# Binder substitutions at the surface of a cyanobacterial helix-turn-helix regulator

The site on this helix-turn-helix transcriptional regulator from Cyanobacteriota posed a problem of mixed chemistry. Its largely helical surface placed leucine and valine among serines, histidines and basic side chains. A binder had to cover nonpolar patches while accommodating polar neighbours, which are costly to bury without hydrogen-bond partners.

Target sequence: MEMIEKINYENRAKIFTALSDPTRLRLVDLLLSTDEISCSEIAEQLDISLSLSCHHLKVLTEAGLAKNYKKGQTRYYSLDRTILNSTLESLNSLIR

Starting minibinder, 63 residues: GSYYYYYIKQVYGDEVDEEVVEEAAKEMDEEDIPLDASDEELPRRARRIVRRVRRRQRRRRNQ

Backbone model:
């Protein structure tokens, strides 16, 4: 049985804070349906400004929910499913 | 990485050289921007940062 004190509540709080925005949740849904996507493609698909798309990606990446890499001159983003899954599973196991 | 690079490149890339774009994007990454920043706040900060970086670059070139 995992002890509650071993859970990193600071990191957990960062993840839920990053998810506590309707646009960022739509962004997460898009990342779940796509292997990789650029900031400009996100802006187009979510119908938000490029600056706002970049900002939301920064928030998700700094929380550990997104990762990125450079391909040519374009930066692509993808979801870190392992971090998201482990976070949700920890709550789910406590509920059930 | 530079989260705002493509934004700054798109808006300012024809006006300033690549060194300014890269430096401004790095400085924008370091801004303490609220998680719920408005559409107007991000362009305003970018304009301020780009102007600051341009002034520093012009000063160096005049020496």
């Amino acid at each position: 049985m995992e002890m509650i004190e071993k859970i990193n509540y600071e990191n957990r709080a960062k993840i839920f804070t990053a998810l506590s925005d309707p646009t960022r949740l739509r962004l997460v849904d898009l990342l779940l349906s796509t292997d990789e996507i650029s900031c400009s493609e996100i802006a187009e698909q979510l119908d938000i400004s490029l600056s706002l798309s970049c900002h939301h990606l920064k928030v998700l990446t700094e929380a550990g929910l997104a990762k990125n890499y450079k391909k040519g001159q374009t930066r692509y983003y993808s979801l870190d499913r392992t971090i998201l899954n482990s976070t949700l599973e920890s709550l789910n196991s406590l509920i059930r | 990485g530079s989260y705002y690079y493509y934004y700054i490149k798109q808006v300012y890339g024809d006006e300033v050289d690549e060194e300014v774009v890269e430096e401004a994007a790095k400085e924008m990454d370091e801004e303490d921007i609220p998680l719920d920043a408005s559409d107007e706040e991000l362009p305003r900060r970018a304009r301020r940062i780009v102007r600051r970086v341009r002034r520093r670059q012009r000063r160096r070139r005049n020496q």

All structures and outcomes here were computed, and none was confirmed by experiment. Each design made one substitution in the incumbent, the best binder up to that point.

## 1. Glu31Arg

Binder Glu31, in a loop, only grazed target Lys58. When it came to Glu31Arg, predicted binding got much worse. The variant had no reliable placement on the target. Repulsion from Lys58 was one possibility, but so slight a contact did not explain so large a loss.

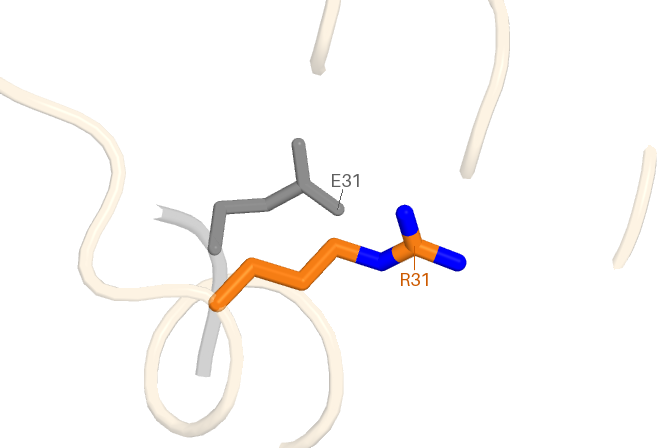
Glu31Arg laid onto the incumbent's pose, with the old side chain gray and the new one orange; target residues, blue in close-ups, are too distant to appear here. Each close-up shows one of several predicted models, with close polar atoms joined by dashes; the discussion ignores those that don't recur across predictions.

## 2. Pro34Ser

The backbone of binder loop residue Pro34 hydrogen-bonded to target His55. The predicted change in binding for Pro34Ser was a large decrease, and the binding geometry became uncertain. Serine has the same backbone carbonyl, so proline's contribution was probably the stiffness that held this group in position.

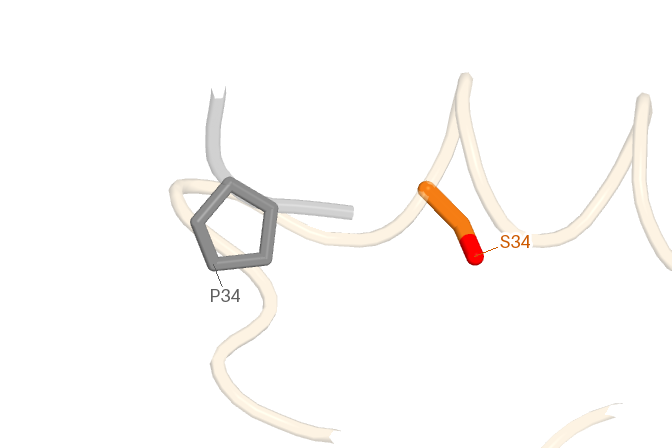
Pro34Ser laid onto the incumbent's pose, with no target residue near enough to draw.

## 3. Leu35Phe

In the same loop, binder Leu35 rested against target Val59, its backbone hydrogen-bonding to target Arg24 and His55. In silico, Leu35Phe lowered affinity for the target. No dependable complex emerged; the bulkier, rigid ring may have crowded the loop away from its partners.

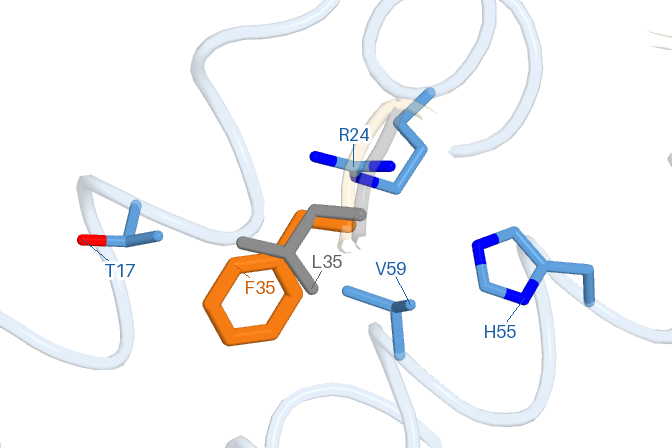
Leu35Phe with target Thr17, Arg24, His55 and Val59.

## 4. Leu42His

Leu42, in the binder's third helix, nestled against target Ser51, Leu52 and His55. With Leu42His, modelled binding got far worse, and the new contacts could not be assigned. A flat, polar imidazole was probably a poor replacement for an aliphatic side chain beside Leu52.

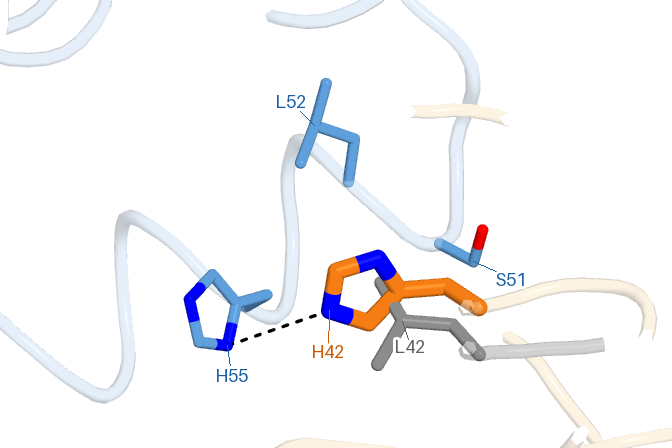
Leu42His with target Ser51, Leu52 and His55.

## 5. Tyr4His

Tyr4, in the binder's opening loop, lay against target Cys54, His55 and Lys58 and hydrogen-bonded to His55. The computed effect of Tyr4His on binding was a steep decrease. The variant found no convincing position. Histidine is aromatic and can hydrogen-bond, but it likely lacked the reach and surface of tyrosine.

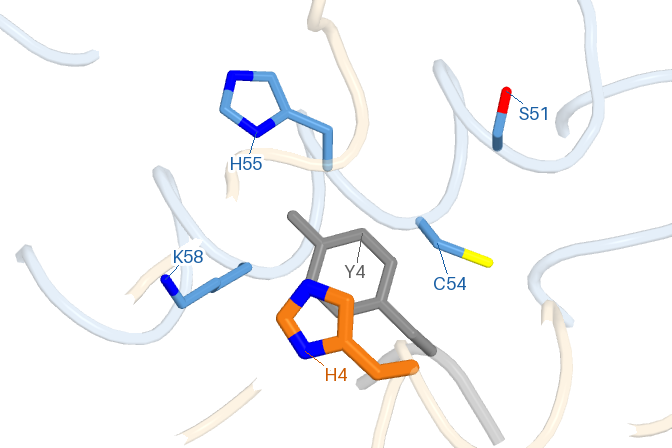
Tyr4His laid onto the incumbent's pose, with target Ser51, Cys54, His55 and Lys58.

## 6. Tyr7His

Tyr7, in the binder's first helix, covered target Leu50 and Ser51. In silico, Tyr7His sharply lowered affinity, leaving the arrangement of the complex in doubt. The smaller, more polar ring presumably offered Leu50 less hydrophobic surface.

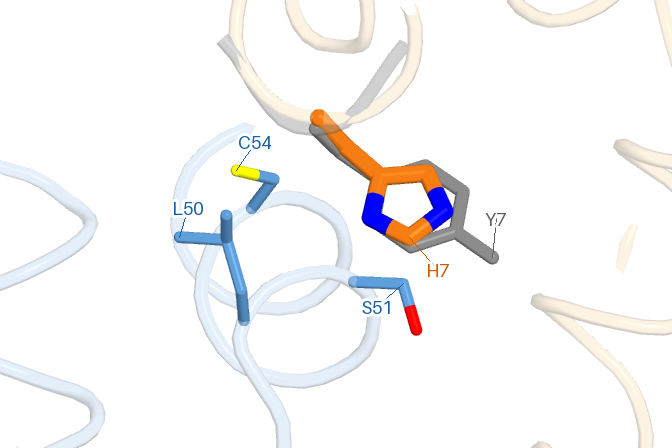
Tyr7His with target Leu50, Ser51 and Cys54.

## 7. Gln10Tyr

One helical turn farther along, binder Gln10 also touched target Leu50. For Gln10Tyr, predicted binding got worse, and the starting design remained the incumbent. The ring may have been too bulky here, although there was no trustworthy structure to show a clash.

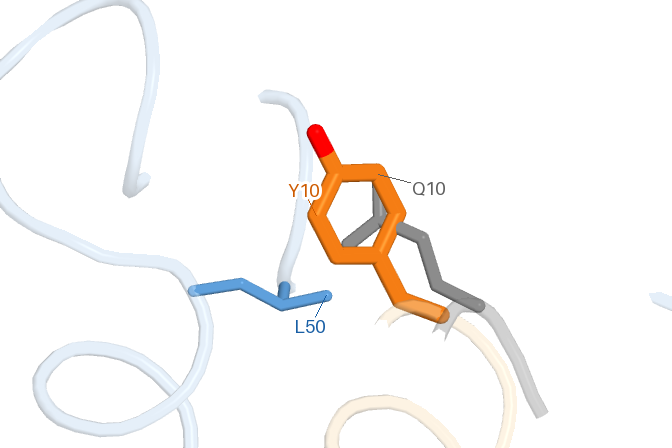
Gln10Tyr with target Leu50.

## 8. Tyr7Phe

This substitution removed the hydroxyl from binder Tyr7, whose side chain met target Leu50 and Ser51. The predicted change in binding for Tyr7Phe was an increase, and this design became the incumbent. Phe7 kept the same partners, while binder Asp39 gained a hydrogen bond to target Ser49. A wholly nonpolar ring probably suited Leu50 better and may have let the binder settle differently.

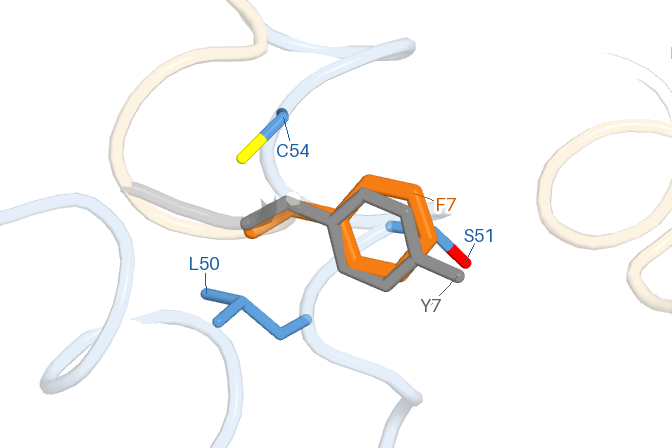
Tyr7Phe with target Leu50, Ser51 and Cys54.

## 9. Phe7Gln

Binder Phe7, lying over target Leu50 and Ser51, was exchanged for a flexible amide. In silico, Phe7Gln greatly lowered affinity relative to the new incumbent. No credible binding mode remained. As with histidine, the likely cause was a polar group taking the place of a broad hydrophobic face.

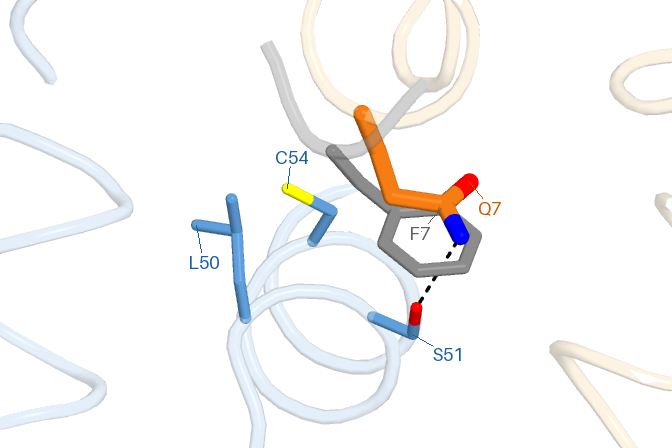
Phe7Gln with target Leu50, Ser51 and Cys54.

## 10. Tyr6Glu

Tyr6, in the binder's first helix, had contacted target Gln73 and Thr74 in the starting design, but in the incumbent it leaned on target Ser40 and Leu50. When it came to Tyr6Glu, predicted binding got much better, and the substitution was carried forward with Tyr7Phe.

Glu6 sat against target Cys39 and hydrogen-bonded to the backbone of target Ser40. These residues begin a helix, where exposed backbone NH groups and a partial positive charge tend to attract carboxylates. That match plausibly accounted for the gain.

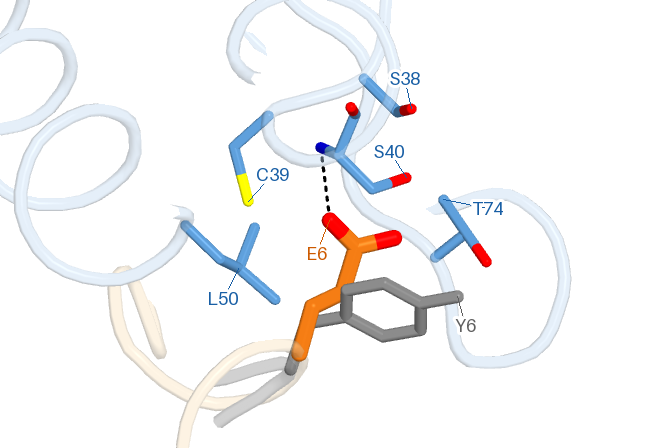
Tyr6Glu with target Ser38, Cys39, Ser40, Leu50 and Thr74.

## 11. Tyr4Ser

Binder Tyr4 still spanned target Cys54, His55 and Lys58, with its hydrogen bond to His55. The modelled change in binding for Tyr4Ser was a large decrease, and the binder could not be placed with confidence. Together with Tyr4His, this suggested that neither a short hydroxyl-bearing side chain nor a smaller ring could stand in for tyrosine.

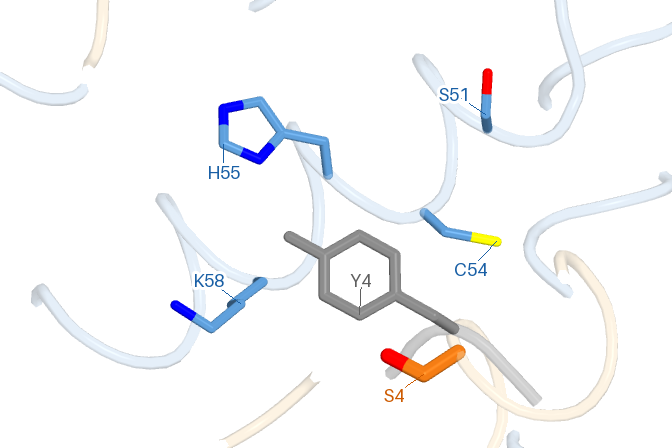
Tyr4Ser laid onto the incumbent's pose, with target Ser51, Cys54, His55 and Lys58.

## 12. Glu6Met

Binder Glu6 touched target Cys39 and hydrogen-bonded to the target backbone at Ser40. In silico, Glu6Met lowered affinity steeply. Met6 still reached Cys39, but the hydrogen bond was gone. Since both methionine and tyrosine fared far worse than glutamate, the carboxylate seemed to matter more than filling the space.

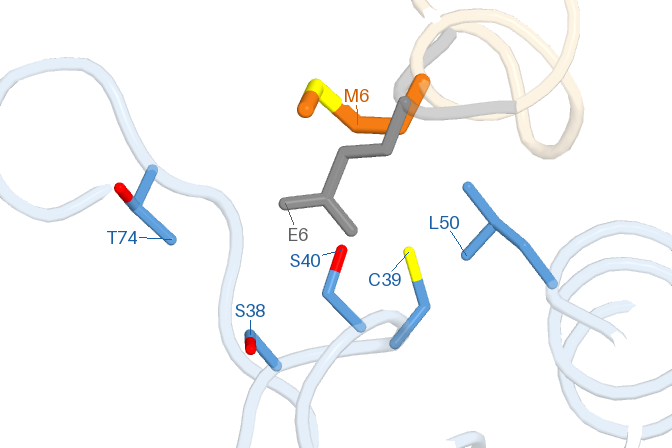
Glu6Met with target Ser38, Cys39, Ser40, Leu50 and Thr74.

## 13. Glu18Val

Glu18, in the binder's second helix, made only glancing contact with target Gln73. With Glu18Val, predicted binding stayed about where it was, and the incumbent was kept. Val18 had no persistent target partner, suggesting that the original contact had contributed little.

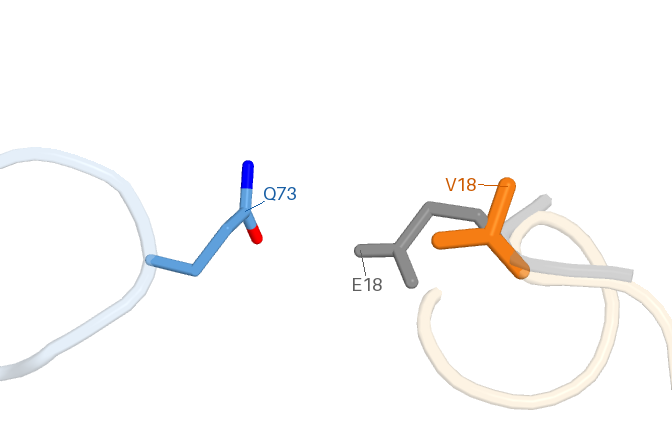
Glu18Val with target Gln73.

## 14. Phe7Met

The ring of binder Phe7, against target Leu50 and Ser51, was replaced with a flexible nonpolar chain. The computed change in binding for Phe7Met was a decrease.

Met7 kept Ser51 but lost Leu50. Elsewhere, binder Asp39 and Pro43 gained contacts with target Leu52 and Ser51, respectively, while the backbone of binder Leu35 lost its hydrogen bond to target Arg24. The penalty was milder than with glutamine, implying that hydrophobicity helped but that the ring's shape also mattered.

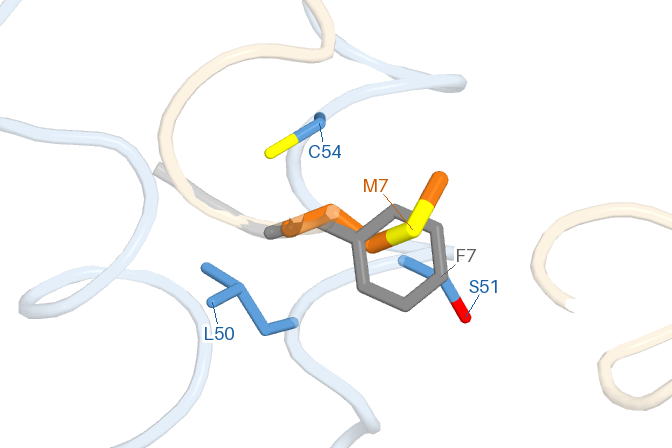
Phe7Met with target Leu50, Ser51 and Cys54.

## 15. Leu35Glu

Binder Leu35 touched target Val59 and held target Arg24 and His55 through its backbone. In silico, Leu35Glu left affinity essentially unaltered, and it was not carried forward.

Glu35 preserved those interactions, adding contact with target Thr17 and a salt bridge to Arg24. The cost of stripping water from the carboxylate may have cancelled the benefit. Unlike phenylalanine, glutamate was perhaps flexible enough to leave the loop undisturbed.

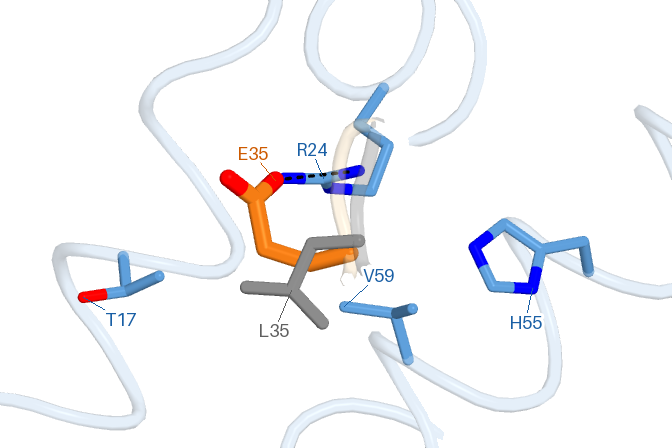
Leu35Glu with target Thr17, Arg24, His55 and Val59.

## 16. Glu18Lys

This design reversed the charge of binder Glu18, which brushed target Gln73. For Glu18Lys, modelled binding stayed roughly level, and the incumbent stood. Lys18 formed no lasting contact with the target. With acidic, basic and nonpolar residues faring alike, the position appeared peripheral.

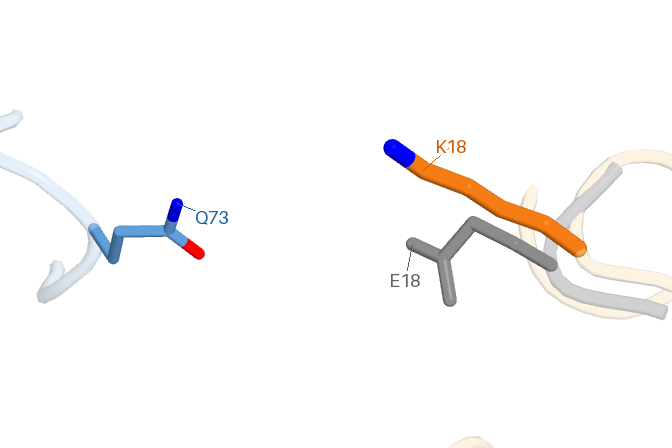
Glu18Lys with target Gln73.

## 17. Tyr5Arg

Tyr5, in the binder's first helix, lay against target Gln73. The predicted change in binding for Tyr5Arg was negligible, so tyrosine was retained. Arg5 only skimmed Gln73, which suggested that close packing there was dispensable.

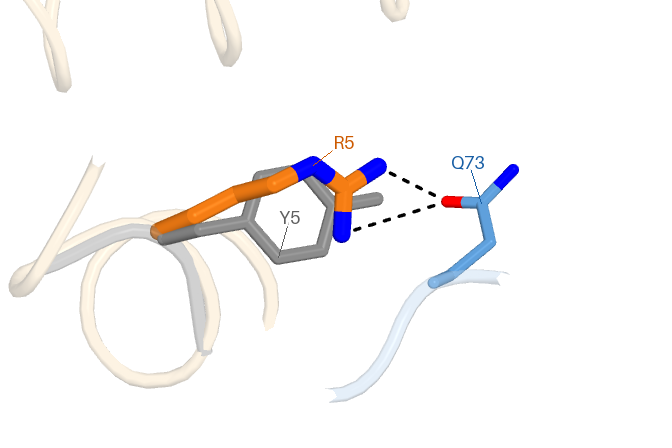
Tyr5Arg with target Gln73.

## 18. Asp39Met

Binder loop residue Asp39 hydrogen-bonded to target Ser49. In silico, Asp39Met lowered affinity, and the incumbent was unchanged. Met39 made only marginal contact with target Ser49 and Ser51, probably too little to repay the lost hydrogen bond.

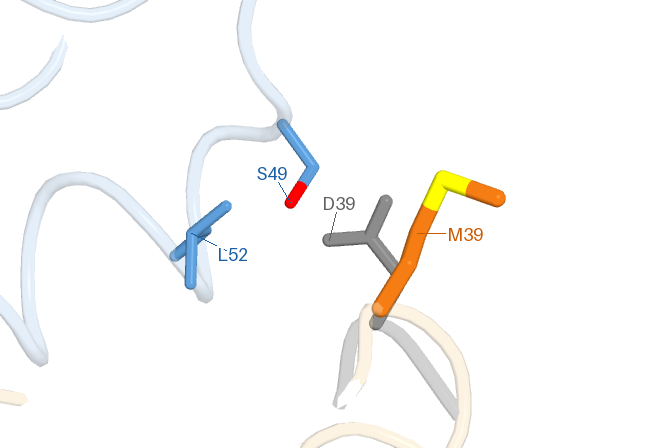
Asp39Met with target Ser49 and Leu52.

## What the predictions favored

The best design overall was Tyr6Glu + Tyr7Phe, which had a confidently modelled interface and was predicted to bind far better than the starting design.

Final sequence: GSYYYEFIKQVYGDEVDEEVVEEAAKEMDEEDIPLDASDEELPRRARRIVRRVRRRQRRRRNQ

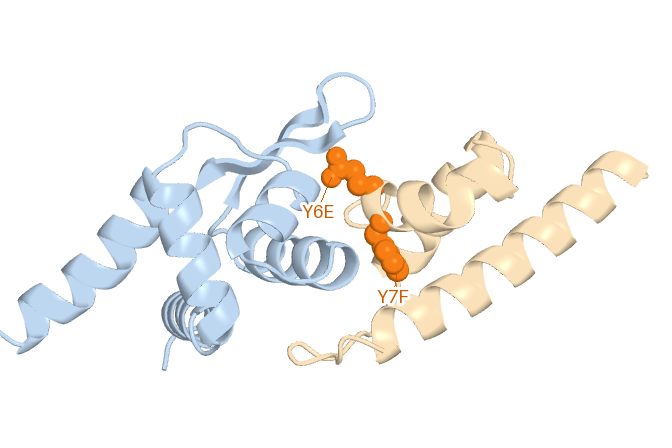
The final complex, with the target pale blue, the binder pale orange and the side chains changed by Tyr6Glu + Tyr7Phe as orange spheres.

The predictions favored a binder that covered the target helix running from Leu50 to Val59 with aromatic and aliphatic side chains. That meant tyrosine at binder position 4 against target Cys54, His55 and Lys58, phenylalanine at position 7 over target Leu50 and Ser51, and leucine at position 42 beside target Leu52 and His55. Binder Tyr3 also contacted target Lys58, Thr61 and Tyr77, but its contribution was not tested.

Around this patch, they favored well-placed hydrogen-bond acceptors: binder Glu6 for the target backbone at Ser40, and binder Asp39 for target Ser49. Binder Pro34 was best kept, probably to shape the loop whose backbone met target Arg24 and His55. Binder position 35 accepted leucine or glutamate, and positions 5 and 18 tolerated the substitutions tried.

On the binder, the predictions disfavored histidine or serine at position 4, histidine, glutamine or methionine at 7, and histidine at 42. They also argued against aromatic bulk at 10 or 35, arginine at 31, and trading the carboxylate at 6 or 39 for a nonpolar chain.